# An Antibody Paratope on the Toxin YoeB

## The starting interface

The target is a bacterial protein annotated as the putative mRNA interferase YoeB, a family best known as the toxin half of a toxin–antitoxin pair. The binder is an antibody Fv, with heavy chain HC and light chain LC. Every structure here is computed, and so is every effect on binding, judged from how a structure prediction model rates the interface; nothing is measured.

Target sequence: MKLVWTLSSWDDYEFWQRTDARMVEKINDLIRNAKRTPFAGLGKPEPLKGDMAGYWSRRITAEHRFVYRVSGSGSEQRLEVIQCRFHYQ

Starting design, HC then LC: VH: EVQLVESGGGLIQPGGSLRLSCSASEFTFSDSFMTWVRQAPGKGLEWVSIIFTLGLASYADSVKGRFSISRDDSRNTLYLQMNSLRAEDTAVYYCARVGQSTSRVNLGRALDIWGQGTMVTVSS VL: QSALTQPPSASGSPGQSVTISCTGTRSDTGRLIGVSWYQQHPGKAPKLIISENSKRPSGVPARFSGSKSGNRASLTVSGLQTEDEADYYCSSYQLFTDREVFGTGTKVTVL

Folding the sequences together gives this model.
């Protein structure tokens, strides 16, 4: 499964690389887990609704979410990361 | 109160260059995505560019390769460097802040704070 | 590049309702995501009045409401007042190109 970033999600990931290595470790664990089990496992994965139907969210911390989509099939399957910083209350 | 103030507009000849500035106050500028939007006289709004917190940027096709967005977080200032200017670049240029989303993801790009704009005129 | 489609004008008498449409496409680049609405009075900067399809920022009167269904979003101004005469723009984010697109704009006239 290929790993794909948007500009905004890569900006989030670089932010953590500069400021908090523990967050990078958590995000890397979520990526590895999502590649093996896209819709179950680490971080309490849940499907998003509405405009974001087809996208999934996993918990990094209380304040931050890992948001992604799985697209493509077979050997062309992709894990598309769209956010790994912020969550709204 | 939260404010954005644009400056650097003026009259320039085609092919010229101009740098716009946008000074921000009363919010954490370094945590915000920032946007330029333009409006030609008598026309609608046109998105120009967005800059993310660490300097990655996206551009409208009409300006890509000619314009460069940048930020200086130590000065709370957003910039737009405009090169190879054309008559169709004549517009009021607004800077705007991307507001926080209330959804579970930060996919909204609602522009919750706008400056008053600076006029750029590209004419012989 | 491509703008979201809005009617060029709409009108109503004081106290009536006006509804403005904003239409995307079914393509990924035209899909409506987190639609915003902006009000612009002549000579003024735009002001955010609706975010995330239907949310009103603090200070925006309750007579402004937004909705979205599929590739069509709507702004409704109920109880129309003379100060509601303005240009209105929708916008949507294009997720994988990291771009935003505005609608073509609608001039609302209060009769």

Numbering runs sequentially along each chain. Binder residues carry the label HC or LC; residues without one belong to the target.

In the starting model, CDR-H2 lies against the target's first helix. HC Phe52 packs on Leu7, Ser8 and Asp11, HC Leu56 on Leu7 and Trp10, and HC Thr53 hydrogen-bonds to Asp11. CDR-H3 reaches the strands and the loop around Met52. The light chain surrounds Asp51 with LC Arg31, Gly34, Asn53 and Lys68, while LC Leu95 and Phe96 cover Tyr55 and Ile82, and LC Asp98 hydrogen-bonds to the backbone of Leu7. This design is the first reference.

## CDR-H2 and the hydrophobic floor

Round 1 combines HC p.Phe52His with HC p.Leu56Ile, both in CDR-H2. The old residues share Leu7; Phe52 also covers Ser8 and Asp11, and Leu56 covers Trp10. With both replacements, the binder is predicted to hold the target more loosely, so the reference stays. His52 keeps only Ser8, Ile56 keeps only Leu7, and HC Thr53 loses its side-chain hydrogen bond to Asp11. A likely reason is that histidine, being more polar, suits this greasy patch less well than phenylalanine.

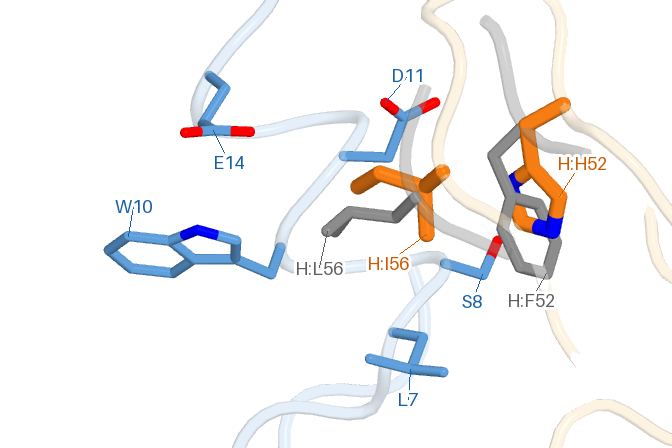
Close-up of HC p.Phe52His and HC p.Leu56Ile, with old side chains gray, new ones orange and target residues, including Leu7, Ser8, Trp10 and Asp11, blue. Dashes in these pictures mark polar contacts in a single prediction; the description keeps to bonds found in a majority of the models.

Round 2 moves to the two CDR3 loops, with HC p.Leu107Tyr and LC p.Leu95Ile. HC Leu107 packs on Met52 and Ile82, and LC Leu95 on Tyr55 and Ile82. Binding to the target is predicted to be about unaffected by the pair, and the reference is kept. Tyr107 still packs on Met52, while Ile95 exchanges Tyr55 for Met52 and holds Ile82. The hydrophobic character of the region survives, which probably explains the small effect.

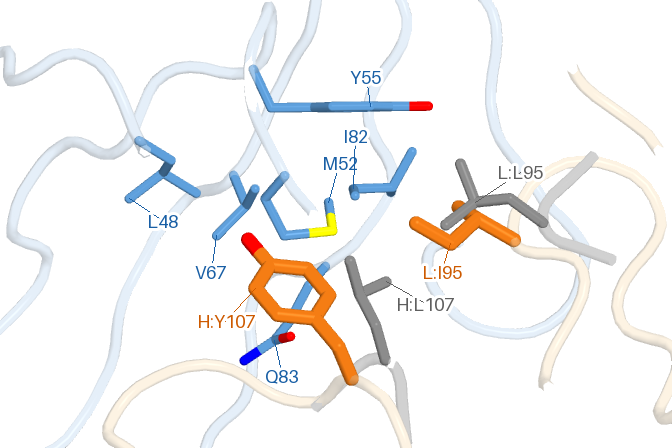
Close-up of LC p.Leu95Ile and HC p.Leu107Tyr beside Met52, Tyr55 and Ile82.

## CDR-H1, CDR-H3 and the light-chain pocket

Round 3 joins HC p.Phe33Tyr in CDR-H1 to HC p.Arg104Pro in CDR-H3. Phe33 makes only marginal contact with Asp11, whereas Arg104 forms a salt bridge with Glu46 and packs on Leu48. Together the replacements are predicted to improve binding, and the double variant becomes the reference. Tyr33 now lies near Ser8, Asp11 and Asp12, though still lightly, and Pro104 packs on His87 in place of the lost salt bridge. Tyrosine's hydroxyl may suit this acidic spot, but the two effects cannot be separated.

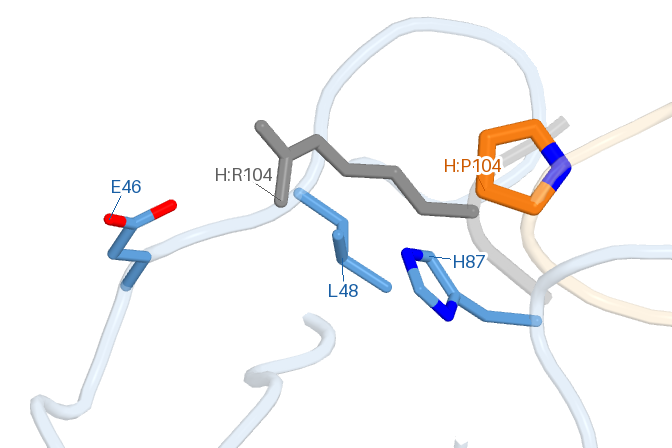
Close-up of HC p.Arg104Pro with Glu46, Leu48 and His87.

Round 4 tests HC p.Ala57Tyr in CDR-H2 with LC p.Leu95Trp in CDR-L3. Ala57 just reaches Leu7; Leu95 packs on Tyr55 and Ile82. It is binding to YoeB that is assessed for the double variant, which is predicted to bind less strongly than the reference; neither change is kept. Trp95 merely brushes Thr6, Ser8 and Ile82, and Tyr57 gains nothing beyond Leu7. LC Asp28 does acquire a salt bridge with Arg69, but HC Val105 loses Val67 and HC Asn106 loses its backbone hydrogen bond to Gln83. Tryptophan is perhaps too large for the space leucine fills.

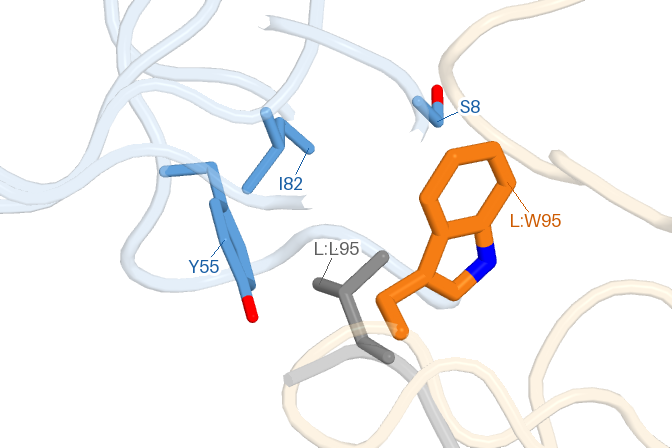
Close-up of LC p.Leu95Trp with Ser8, Tyr55 and Ile82.

Round 5 pairs HC p.Tyr33Met with LC p.Arg31Thr in CDR-L1. Tyr33 sits lightly against Ser8, Asp11 and Asp12; the side chain of Arg31 hydrogen-bonds to the backbone of Asp51 and Ala53 and packs on Asp51. The pair is predicted to make the binder grip the target more loosely, and the reference stands. Neither Met33 nor Thr31 finds a lasting contact. Threonine, shorter and uncharged, probably cannot replace arginine beside Asp51, although the methionine may share the blame.

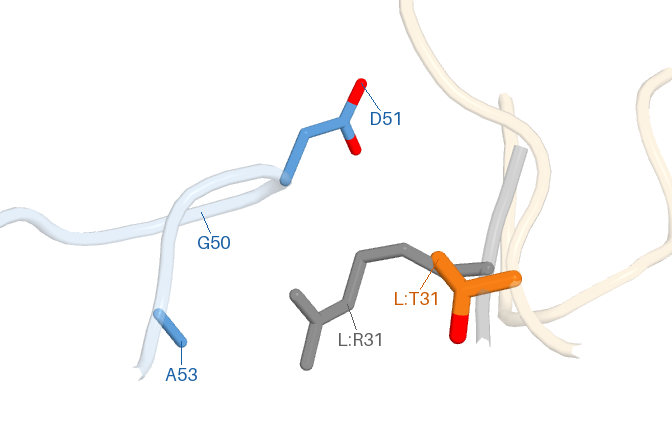
Close-up of LC p.Arg31Thr with Gly50, Asp51 and Ala53.

## CDR-H3 against the strands and the target's C-terminal end

Round 6 makes a single replacement, HC p.Val105Ile. Val105 packs on Met52 and Val67. Binding to the target is predicted to be enhanced by it, and Ile105 enters the reference. The new side chain packs on Leu48, Arg65 and Val67. Nearby, HC Gln100 hydrogen-bonds to the backbone of Gln89, and HC Pro104 packs on Phe86 and gains a backbone hydrogen bond to Gln83. Isoleucine's slightly larger hydrophobic surface is the likely advantage.

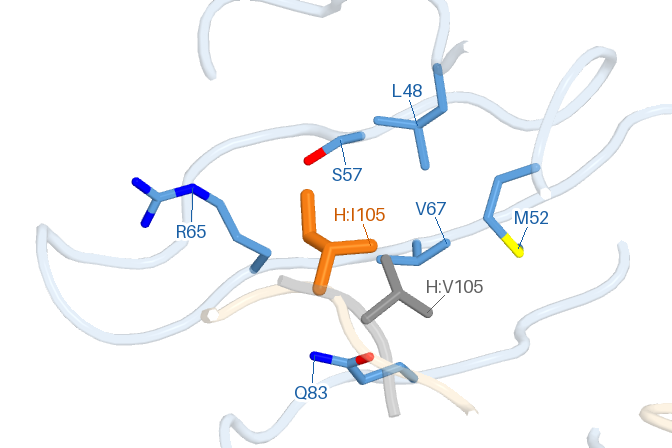
Close-up of HC p.Val105Ile among Leu48, Met52, Arg65 and Val67.

Round 7 combines HC p.Gly55Phe with LC p.Asp98Ser. Gly55 makes slight contact with Asp11. The side chain of Asp98 hydrogen-bonds to the backbone of Leu7 and Ser8 and to the Ser8 side chain, and also packs on Leu7. The pair is predicted to weaken binding, so the reference is unchanged. Ser98 keeps the packing on Leu7 but none of the hydrogen bonds, and Phe55 only skims Glu14. In CDR-H3, Gln100 lets go of Gln89 and Pro104 loses its bond to Gln83. Serine is perhaps too short, and lacks the charge, to do aspartate's work.

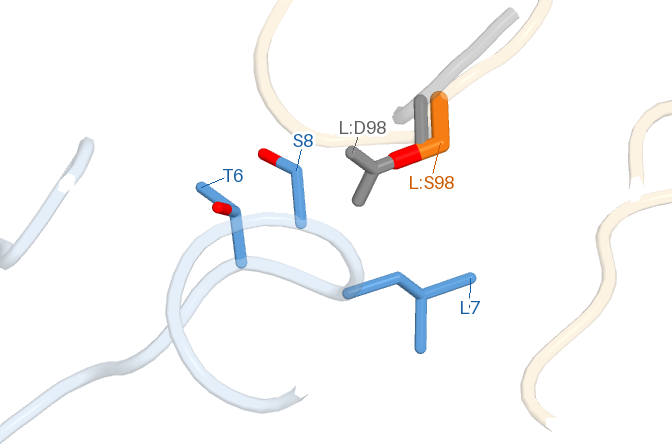
Close-up of LC p.Asp98Ser with Thr6, Leu7 and Ser8.

Round 8 brings HC p.Phe27Ile in CDR-H1 and HC p.Ser101Arg in CDR-H3. Phe27 has no stable contact with the target, and Ser101 lies lightly against Phe86 and His87. Binding is again what is assessed, and the variant is predicted to bind less strongly than the reference, which remains in place. Ile27 is as remote as its predecessor. Arg101 spreads thinly over Gln83, Arg85, Phe86 and His87, while Gln100 loses Gln89 and Ile105 loses Leu48. Placing a positive charge near Arg85 is a plausible cost.

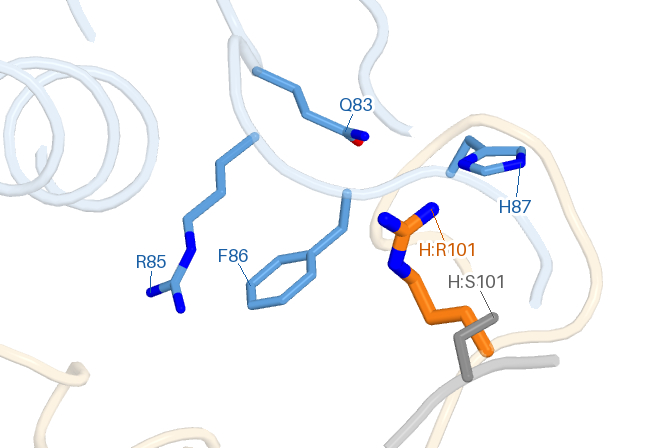
Close-up of HC p.Ser101Arg with Gln83, Arg85, Phe86 and His87.

Round 9 returns to CDR-L3 with LC p.Tyr93Phe and LC p.Leu95Gly. Tyr93 just meets Ser8; Leu95 packs on Met52, Tyr55 and Ile82. With these replacements the binder is predicted to bind more loosely, and the reference holds. Phe93 and Gly95 both lack steady contact, and CDR-H3 gives up its hydrogen bonds to Gln83 and Gln89. Glycine has no side chain to fill the hydrophobic space, which probably matters, though the pair leaves the share of each change open.

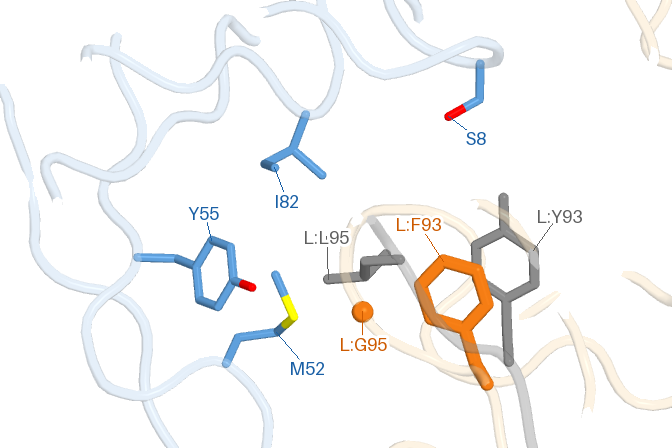
Close-up of LC p.Leu95Gly and LC p.Tyr93Phe with Ser8, Met52, Tyr55 and Ile82.

## The edge of CDR-H2 beside Arg18

Round 10 examines HC p.Leu54Ser alone. Leu54 makes a backbone hydrogen bond to Asp11 and packs on Glu14, Phe15 and Arg18. Binding to the target is predicted to be about unaffected by it, and Leu54 stays in the reference. Ser54 gives up the packing but adds a side-chain hydrogen bond to Asp11. That polar contact may offset the lost hydrophobic one.

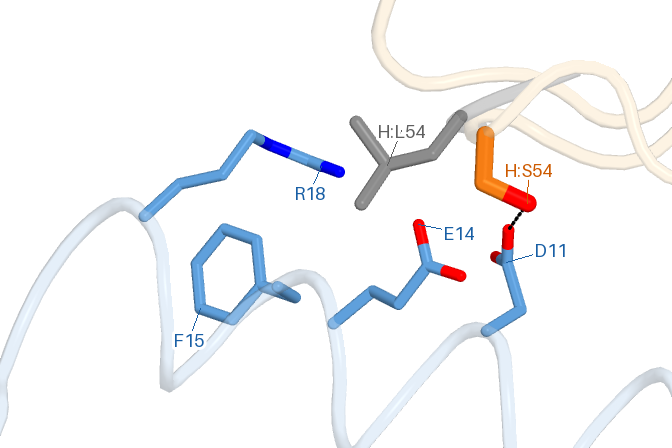
Close-up of HC p.Leu54Ser with Asp11, Glu14, Phe15 and Arg18.

Round 11 revisits the position with HC p.Leu54Lys, joined by LC p.Phe96Leu. Leu54 has the contacts just described, and Phe96 packs on Thr6, Tyr55, Arg69, Glu80 and Ile82. The two replacements are predicted to improve binding, and both pass into the reference. Lys54 packs on Arg18 despite their like charges, and Leu96 touches the same residues as Phe96, only more lightly. Elsewhere, HC Tyr33 gains a hydrogen bond to Asp11 and LC Asp28 a salt bridge with Arg69. The contacts at the replaced positions do not explain the gain, and neither change can be credited alone.

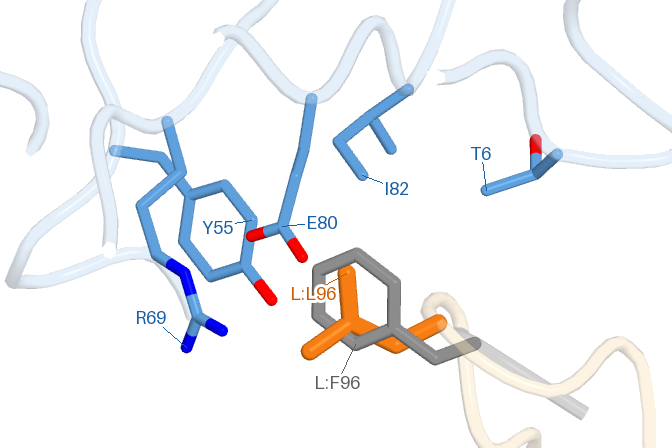
Close-up of LC p.Phe96Leu with Thr6, Tyr55, Arg69, Glu80 and Ile82.

Round 12 tests HC p.Pro104Leu with HC p.Arg109Val, both in CDR-H3. Pro104 has its backbone hydrogen bond to Gln83 and packs on Phe86; Arg109 makes faint contact with Ser8. The double variant is assessed for binding and is predicted to bind less strongly than the reference, which is retained. Leu104 packs on Tyr88 instead, without the bond to Gln83, and Val109 reaches nothing steadily. Gln100 and Ile105 also lose their packing on Gln89 and Arg65. Proline's rigidity may help hold the loop, but the contacts alone cannot settle this.

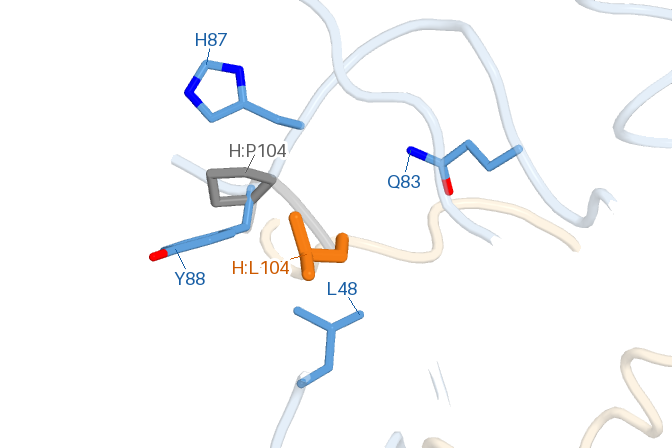
Close-up of HC p.Pro104Leu, the old binder laid onto the new pose, with Leu48, Gln83, His87 and Tyr88.

Round 13 replaces two CDR-H2 neighbors, HC p.Phe52Val and HC p.Lys54Tyr. Phe52 packs on Leu7, Ser8 and Asp11, and Lys54 on Arg18. The binder carrying both is predicted to bind the target about as well as the reference, so neither is adopted. Val52 keeps Leu7 and Asp11, while Tyr54 packs on Glu14, Phe15 and Arg18 and restores a backbone hydrogen bond to Asp11. Packing lost at one position may be repaid at the other.

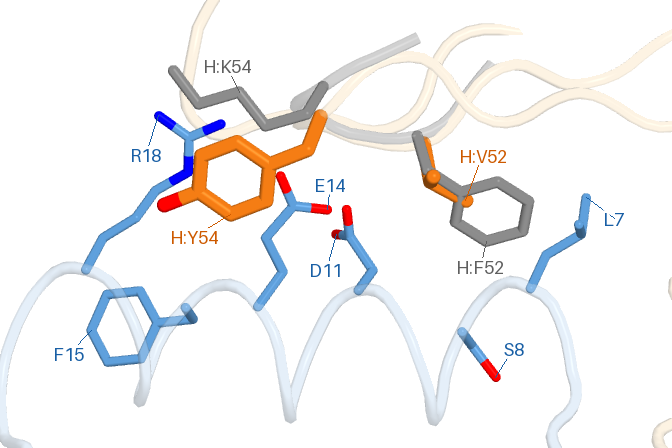
Close-up of HC p.Lys54Tyr and HC p.Phe52Val with Leu7, Asp11, Glu14, Phe15 and Arg18.

## Around the first helix, from Leu7 to Asp11

Round 14 pairs HC p.Ser58Val with LC p.Asp98Thr. Ser58 has slight contact with Leu7, and Asp98 has its hydrogen bonds to Leu7 and Ser8. Binding to the target is predicted to be greatly diminished by the pair, and the reference is kept. Val58 now packs on Leu7, but Thr98 packs on Ser8 without any hydrogen bond. HC Thr53 loses both its bonds to Asp11, and HC Leu56 loses Trp10. Threonine's lack of charge is a probable handicap here, though valine's part remains unknown.

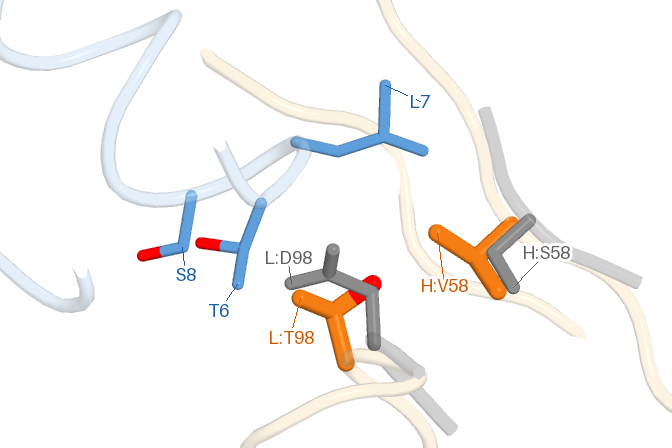
Close-up of LC p.Asp98Thr and HC p.Ser58Val with Thr6, Leu7 and Ser8.

Round 15 sets HC p.Tyr33Ile beside HC p.Leu107Val. Tyr33 hydrogen-bonds to Asp11 and packs on Asp11 and His87; Leu107 lies lightly on Met52. Together they are predicted to weaken binding severely, and the reference does not move. Ile33 has no steady contact, whereas Val107 packs on Met52. HC Thr53 also loses its backbone hydrogen bond to Asp11. Isoleucine cannot hydrogen-bond through its side chain, a likely part of the loss.

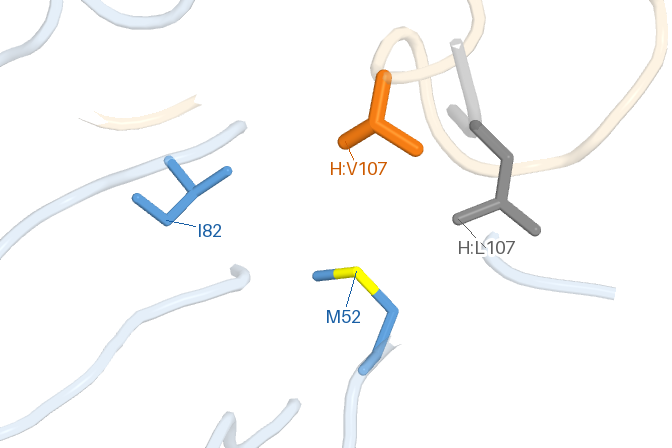
Close-up of HC p.Leu107Val, the old binder laid onto the new pose, with Met52 and Ile82.

Round 16 joins HC p.Phe52Tyr to HC p.Leu107Ile. Phe52 packs on Leu7, Ser8 and Asp11, and Leu107 again just meets Met52. Assessed for binding, the variant is predicted to bind less strongly than the reference, which stays. Tyr52 keeps all three contacts and Ile107 packs on Asp51 and Met52, so the replaced positions do not explain the result. The visible losses are in CDR-H3, where Pro104 gives up Gln83 and Phe86.

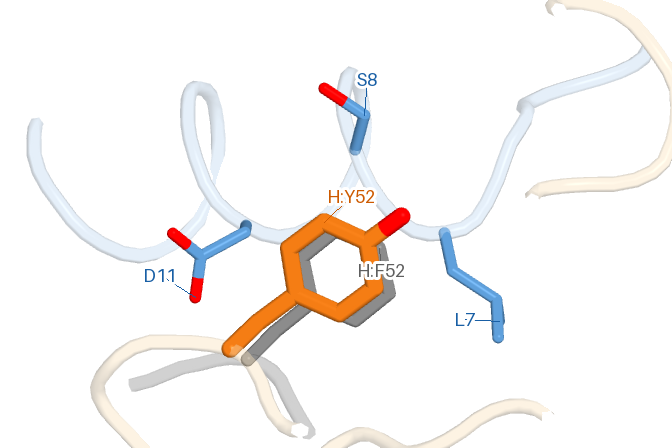
Close-up of HC p.Phe52Tyr with Leu7, Ser8 and Asp11.

## The resulting complex

The best design is therefore the reference set in round 11. It differs from the starting design by HC p.Phe33Tyr, p.Leu54Lys, p.Arg104Pro and p.Val105Ile and by LC p.Phe96Leu, and it is predicted to bind far more strongly. The model is confident of the interface, but whether the design binds in reality is unknown.

Final design, HC then LC: VH: EVQLVESGGGLIQPGGSLRLSCSASEFTFSDSYMTWVRQAPGKGLEWVSIIFTKGLASYADSVKGRFSISRDDSRNTLYLQMNSLRAEDTAVYYCARVGQSTSPINLGRALDIWGQGTMVTVSS VL: QSALTQPPSASGSPGQSVTISCTGTRSDTGRLIGVSWYQQHPGKAPKLIISENSKRPSGVPARFSGSKSGNRASLTVSGLQTEDEADYYCSSYQLLTDREVFGTGTKVTVL

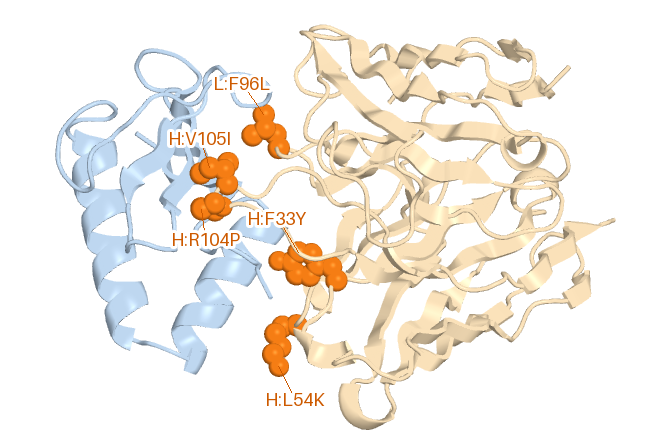
The whole final complex, target pale blue and binder pale orange, with the side chains that differ from the start as orange spheres.

## What this surface asks of a binder

The predictions favor a paratope that is hydrophobic at its center and polar where it meets Asp11, Asp51 and the backbone of Leu7 and Ser8. The clearest single lesson is at HC 105, where isoleucine is preferred to valine against Leu48, Arg65 and Val67.

At HC 33, tyrosine beside Asp11 is favored: the pairs that bring in methionine or isoleucine both do worse, though each includes another change. At LC 98, aspartate is favored, since serine and threonine both lose its hydrogen bonds, again in pairs. LC Arg31 appears to matter for Asp51, on the evidence of one paired round. HC Thr53 and LC Gly34, Asn53 and Lys68 also serve the two aspartates, but they are never replaced.

LC 95 wants a hydrophobic side chain of moderate size. Isoleucine is tolerated, while tryptophan and glycine appear in weaker pairs. HC 52 also favors a hydrophobic residue: valine is tolerated beside Tyr54, whereas the pairs with histidine and tyrosine lose ground. HC 54 is permissive, and its lysine cannot be credited apart from LC Leu96. Proline at HC 104 comes with a gain and leaves with a loss, each time in company.

What the predictions advise against is extra positive charge near Arg85, oversized or missing side chains at LC 95, and uncharged substitutes for LC Asp98. Paired changes leave doubt in each of these, and single replacements would be the way to resolve it.